# A nanobody against a helical face of S-adenosylmethionine decarboxylase

An aspartate stands out among the leucines and alanines of a helical face of S-adenosylmethionine decarboxylase from Bacteroidota, the target of this nanobody.

Target sequence: MSNIYKEGLHILATLKEVAMDKLSTYESFALLIQALITAHDLKDLGSVFHNFEGGGFTAVVCLSESHISIHTWPEYALLNMDIYLSNFSRVNDAVVEQLFAALQDYFGGVVHDLVKVKR

Starting nanobody: EVQLVESGGGLVQAGGFLRLSCELRGSTSTVFAMAWFRQAPGKEREFVAGMGAETDYAEFVKGRFTISRDNAKSTVYLQMSSLKPEDTAIYFCARGVVPRPSVPEAGYFYWGRGTQVTVSS

A model of the two together, with the target as the first chain:
């Protein structure tokens, strides 16, 4: 067994020019999250989803292997996201990339402020 | 927004041929699996063929149907030959969120509206 900490991939991004119906409420997004968790054999330790009055939502998905978070801003037609999975029990870098690609497909829009770091 | 548009269905005599097409719109990713399912009246929707990191076929269509894809056109095809009346169904295109095709339909998040295939005897 390795005694060296294995850095995980952390993707931070803003998606701009996102359609209002995707930014307003979390219910459809939560279905995608459930599908992704199942498809990637991830373990949901607890999730919080909240719709704001007037539109917009925030979501934090706590995973045994770290997290996914989304915060939408309908008034600016954008959202901020981060996806971080550890590489402790298995290598998840490809899973992080696939999660990002799936979220881009769901929300649409244009990718801005993309940062990928190992930490 | 991801959208799947099926075409190519129709009426065909037993023993005939048909090619179904499924165009993927609203996605720039070609890594995720795509599949064909079918549903006959009164029956559950069932896996026909899937393609992604690997290619899978249901046993009942092995040797008669071929799945293929053209990534430049974002299109997946189902070439059907030796058609039987039992192949009569609505055929649905589905797109997953992982590269590996899944036999259970729960593995697919995006679905087309379906195209009718009717095989007369």
């Amino acid at each position: 067994m390795s005694n060296i900490y294995k850095e995980g991939l952390h993707i931070l991004a803003t998606l701009k020019e996102v359609a209002m119906d995707k930014l307003s409420t979390y219910e459809s997004f939560a279905l995608l999250i459930q599908a992704l968790i199942t498809a990637h054999d991830l373990k949901d330790l607890g999730s919080v989803f909240h719709n704001f009055e007037g539109g917009g939502f925030t979501a934090v998905v706590c995973l045994s292997e770290s997290h996914i978070s989304i915060h939408t801003w309908p008034e600016y037609a954008l959202l901020n996201m981060d996806i971080y999975l550890s590489n402790f029990s298995r290598v998840n870098d490809a899973v992080v990339e696939q999660l990002f690609a799936a979220l881009q497909d769901y929300f649409g829009g244009v990718v801005h402020d993309l940062v990928k770091v190992k930490r | 927004e991801v959208q799947l548009v099926e075409s190519g269905g129709g009426l065909v005599q037993a023993g005939g041929f048909l090619r179904l097409s499924c165009e993927l719109r609203g996605s720039t990713s070609t890594v995720f699996a795509m599949a064909w399912f079918r549903q006959a009246p009164g029956k559950e929707r069932e896996f026909v063929a899937g393609m992604g990191a690997e290619t899978d076929y249901a046993e009942f269509v092995k040797g008669r149907f071929t799945i293929s894809r053209d990534n430049a056109k974002s299109t997946v095809y189902l070439q059907m030959s030796s058609l039987k009346p039992e192949d009569t169904a609505i055929y649905f295109c589905a797109r997953g969120v992982v590269p590996r095709p899944s036999v259970p339909e729960a593995g697919y998040f995006y679905w087309g509206r379906g195209t009718q295939v009717t095989v007369s005897s």

That aspartate, target D105, initially meets binder V2, S27 and R95. Numbering is sequential along each chain, and residues belong to the binder unless assigned to the target. All structures and binding changes are computed, with no confirmation by measurement. Each mutant is built on and compared with the reference, the best design so far.

## CDR3 across the helices

Is R95Y/F109L predicted to be deleterious to binding? Yes, severely. In the reference, R95 forms a salt bridge with target D105 and F109 rests against target L31 and L32. The mutant cannot be placed reliably, perhaps because it loses the charge, the ring at 109, or both.

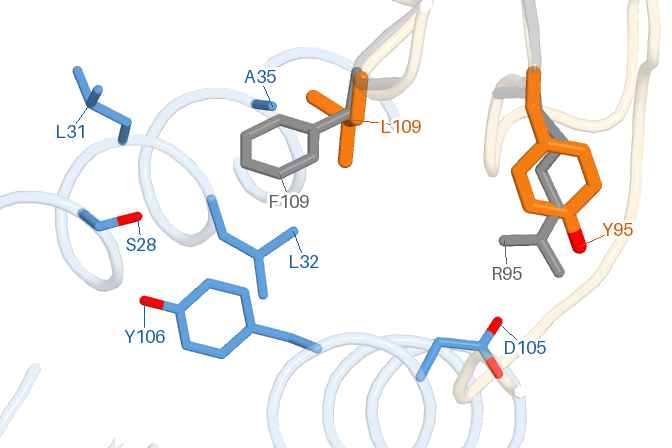
R95Y/F109L overlaid on the reference pose, with old side chains gray, new ones orange and target residues, including L31, L32 and D105, blue. The close-ups each come from a single predicted structure, whose polar contacts are dashed; the discussion ignores those that don't recur across predictions.

Where does V98S/P104R fall in the predictions: stronger, weaker or unchanged? Much stronger, and it becomes the reference. S98 keeps valine's contact with target H40 but leaves target A39, while R104 reaches target T38, where proline had no steady partner. V97 gains a backbone hydrogen bond to target H40, and F109 meets target Y106, although V2 and F32 lose some contact. Either substitution may help the loop settle.

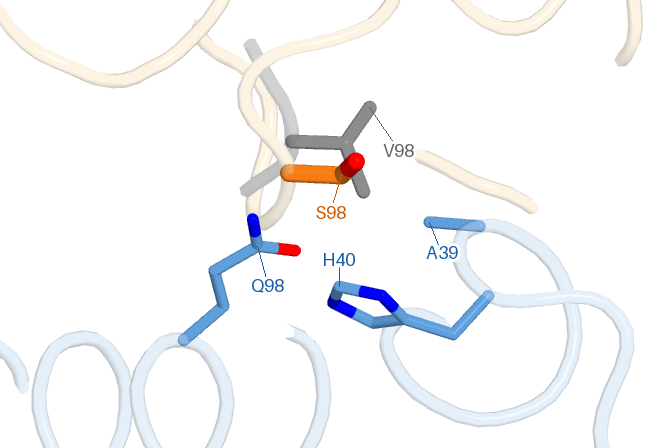
V98S beside target A39, H40 and Q98.

Does G107A/F109Y reduce computed affinity? No, affinity seems to increase, and this mutant becomes the reference. Glycine only grazes the helix, whereas alanine sits against target T38 and A39. Y109 retains the ring's contacts with target L31, L32 and Y106. The added methyl plausibly fills a gap, though tyrosine may also contribute.

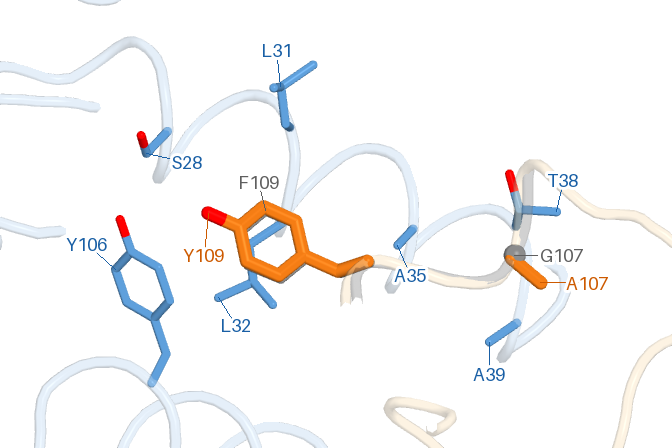
G107A/F109Y with target L31, L32, T38, A39 and Y106.

Is R95T/S98R predicted to bind more strongly? No, it appears far weaker, with no dependable pose. Threonine cannot replace the salt bridge to target D105, and arginine may be too bulky where serine meets target H40.

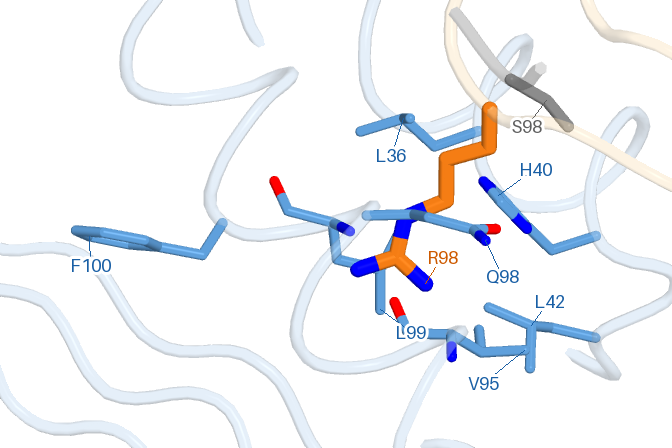
S98R overlaid on the reference pose near target L36, H40 and Q98.

## CDR1 and the aromatic residues

What would you expect from S27Q/Y108F? Weaker binding, probably. In CDR1, Q27 loses serine's hydrogen bond to target D105, perhaps because it is too long. Either ring at 108 only brushes target A35. F32 also leaves target A101 and A102, and new CDR3 hydrogen bonds to target H40 apparently do not compensate.

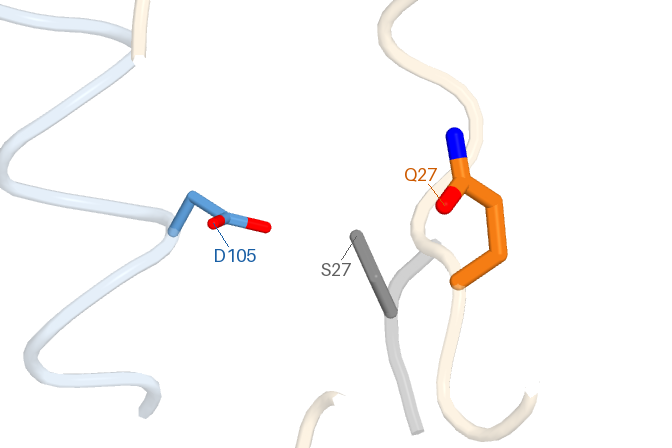
S27Q beside target D105.

Is F32V/R95H deleterious in the model? Yes, strongly, and no convincing complex emerges. Valine may be too short to cover target A101 and A102 as F32 does. Histidine, shorter than arginine and mostly neutral, is probably a poor partner for target D105.

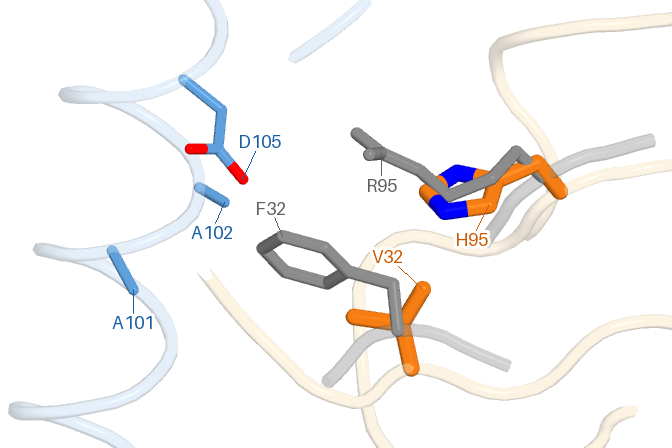
F32V/R95H with target A101, A102 and D105.

Which bin suits the prediction for R95Y/Y109V: stronger, weaker or no change? Weaker, by a wide margin. The substitutions remove the charge facing target D105 and the ring covering target L31, L32 and Y106. Either loss could matter, and the mutant's own contacts are uncertain.

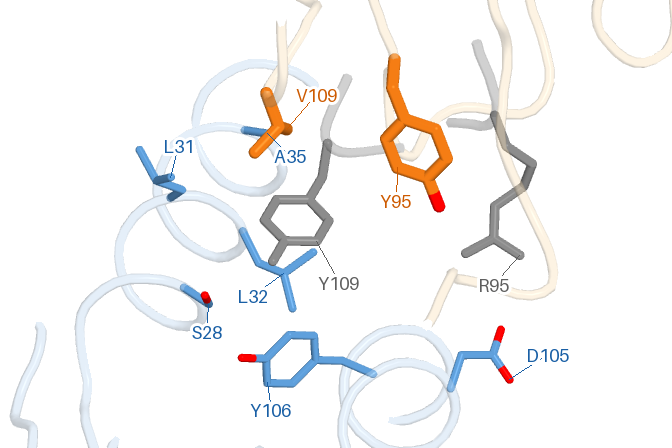
R95Y/Y109V with target L31, L32, D105 and Y106.

Does Y109I/Y110F lower modelled affinity? Yes, it seems to fall sharply. I109 holds target L32 but loses target L31 and Y106. F110 lies against target D105, which tyrosine only skimmed. A branched side chain may be unable to span this hydrophobic patch, although losing the hydroxyl at 110 could also count.

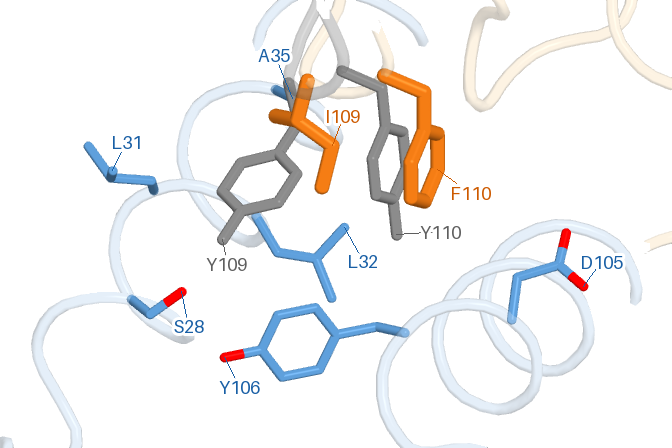
Y109I/Y110F with target L31, L32, D105 and Y106.

Is Y108F/Y110N computed to bind more tightly? No, it appears much weaker and has no trustworthy placement. Y108 lies only loosely near target A35, as does Y110 near target L32, D105 and Y106, so direct contacts do not explain the drop. These tyrosines may support the shape of CDR3.

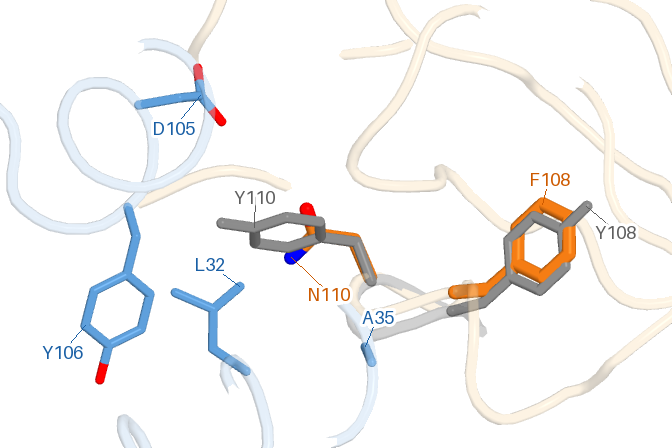
Y108F/Y110N overlaid on the reference pose near target L32, A35, D105 and Y106.

## The aspartate's helix and neighbouring surfaces

What should you expect from S29R/P99E? Stronger binding is predicted, and this mutant becomes the reference. S29 hardly reaches target D105, whereas R29 forms a salt bridge with it, lies along target A101 and Q104, and donates a hydrogen bond to the target A101 backbone. E99 keeps proline's contact with target Q98 and adds a backbone hydrogen bond to it. Both substitutions offer plausible gains.

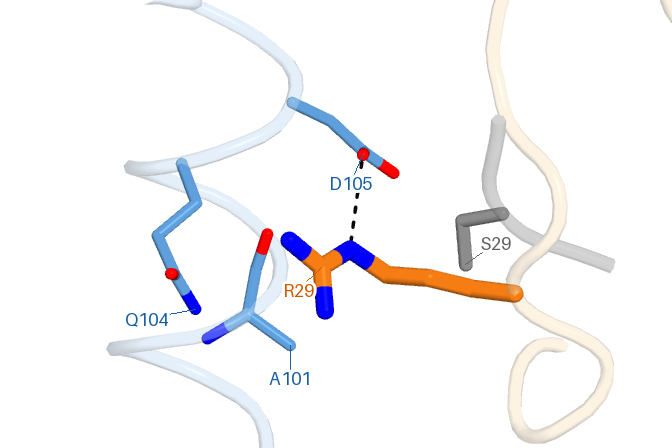
S29R with target A101, Q104 and D105.

Is V97I/Y110W predicted to harm binding? Yes, greatly. I97 keeps valine's contacts, including target A35, L36 and A102, and adds target L32 and A39. W110 presses against target A102 and D105, which tyrosine only grazed. The added contacts do not explain the loss, though the extra bulk may strain the fit.

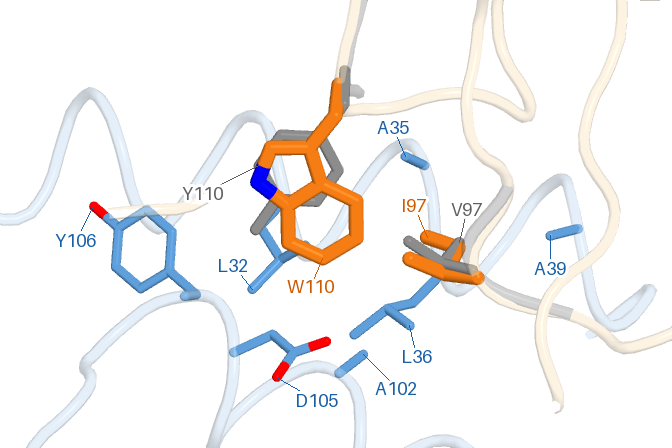
V97I/Y110W with target L32, L36, A39, A102 and D105.

Is R29F/A107E modelled as stronger, weaker or unchanged? Weaker. F29 still lies along target A101 and Q104 but loses arginine's hydrogen bond and its salt bridge to target D105. E107 contacts target T38 and A39 as alanine does. A new salt bridge between R100 and target D41 is apparently too little to offset the cost.

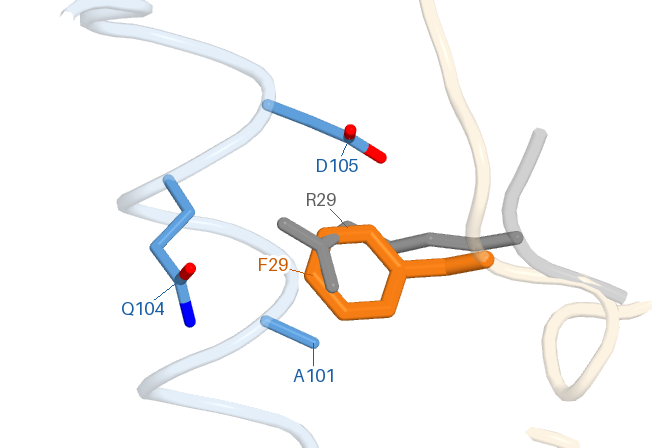
R29F with target A101, Q104 and D105.

Does R95D/S98G reduce predicted affinity? Yes, steeply, leaving no reliable pose. Aspartate replaces the salt bridge to target D105 with a likely repulsion. Glycine removes the side chain beside target A39 and H40 and may loosen the loop.

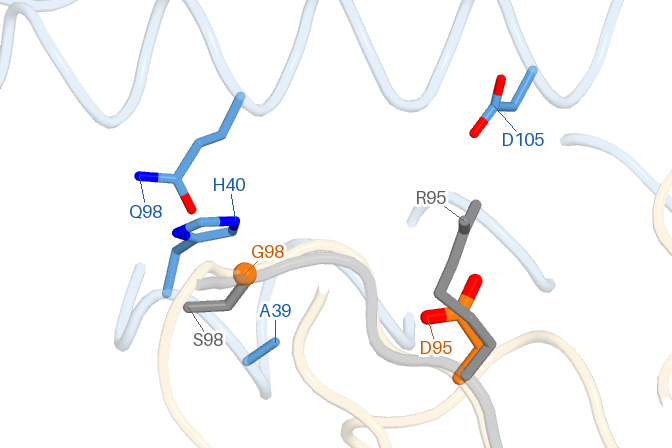
R95D/S98G overlaid on the reference pose near target A39, H40 and D105.

## The flanks of the binding loops

Is Y108F/Y109F predicted to bind more strongly? No, it appears far weaker. Position 108 still just brushes target A35, and F109 still covers target L31, L32 and Y106, but the hydrogen bond that Y109 makes to target S28 in this reference disappears. The pose shifts, breaking the S27 hydrogen bond and R29 salt bridge to target D105. One or both hydroxyls may help align the binder.

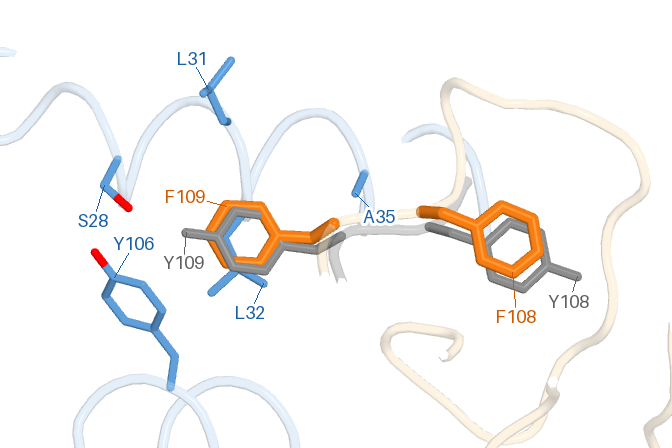
Y108F/Y109F with target S28, L31, L32, A35 and Y106.

What would you expect from R29Y/A107F? Expect weaker binding, most likely. Y29 makes a hydrogen bond to target Q104 but gives up the one to target A101 and the salt bridge to target D105. F107, despite its size, meets the same target residues as alanine, T38 and A39. Lost charge or added bulk could be responsible.

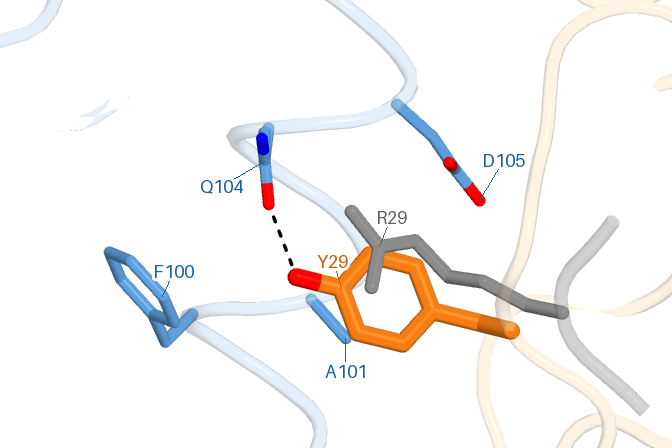
R29Y with target A101, Q104 and D105.

Is R104H/Y108W deleterious to computed binding? Yes, it is. H104 scarcely reaches target T38, against which arginine rests, and W108 remains as marginal to target A35 as tyrosine. The shorter reach at 104 is a possible cause, though the larger ring may also disturb the loop.

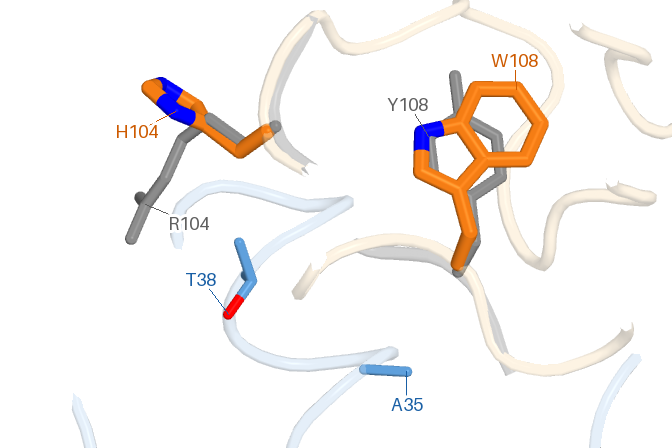
R104H/Y108W with target A35 and T38.

How does the model sort F32S/S98N: stronger, weaker or no change? Much weaker, with its placement unresolved. Serine removes the ring covering target A101 and A102, while asparagine may fit less easily than S98 beside target A39 and H40.

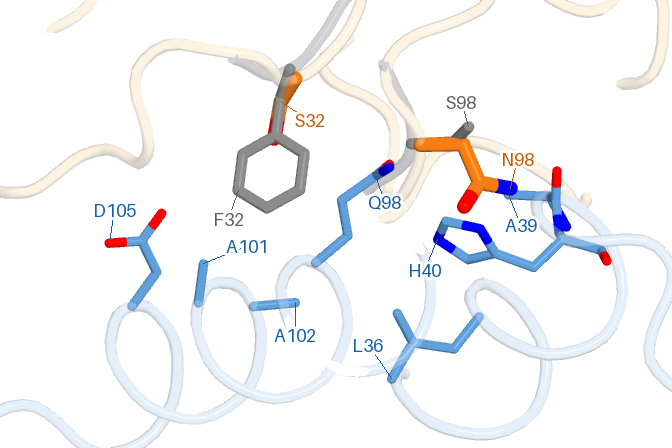
F32S/S98N overlaid on the reference pose near target A39, H40, A101 and A102.

## The whole interface

The best design carries S29R/V98S/P99E/P104R/G107A/F109Y. It is predicted to bind far better than the start, with a confidently modelled interface.

Its sequence: EVQLVESGGGLVQAGGFLRLSCELRGSTRTVFAMAWFRQAPGKEREFVAGMGAETDYAEFVKGRFTISRDNAKSTVYLQMSSLKPEDTAIYFCARGVSERPSVREAAYYYWGRGTQVTVSS

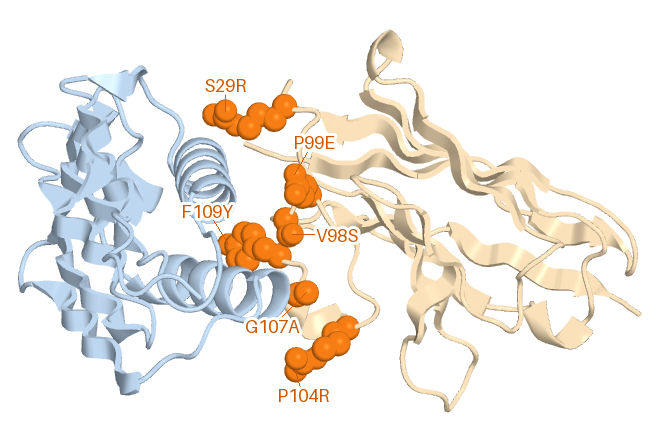
The final complex, with the target pale blue, the binder pale orange and side chains that differ from the start as orange spheres.

Because substitutions come in pairs, preferences at single positions are inferences. The predictions favor surrounding target D105 with arginines at 29 and 95 and a short hydrogen-bonding serine at 27. They favor aromatic cover on the nonpolar patches: F32 over target A101 and A102, and Y109 over target L31, L32 and Y106, with a hydrogen bond to target S28. Along target A35 to H40, they favor compact V97, S98 and A107 together with the long reach of R104, while E99 offers its backbone to target Q98.

The predictions argue against replacing R95, since every mutant lacking it fares far worse. They also disfavor trading R29 for a ring, shrinking 32 or 109, enlarging 97, 98 or 107, and altering Y108 or Y110, however lightly those tyrosines touch the target.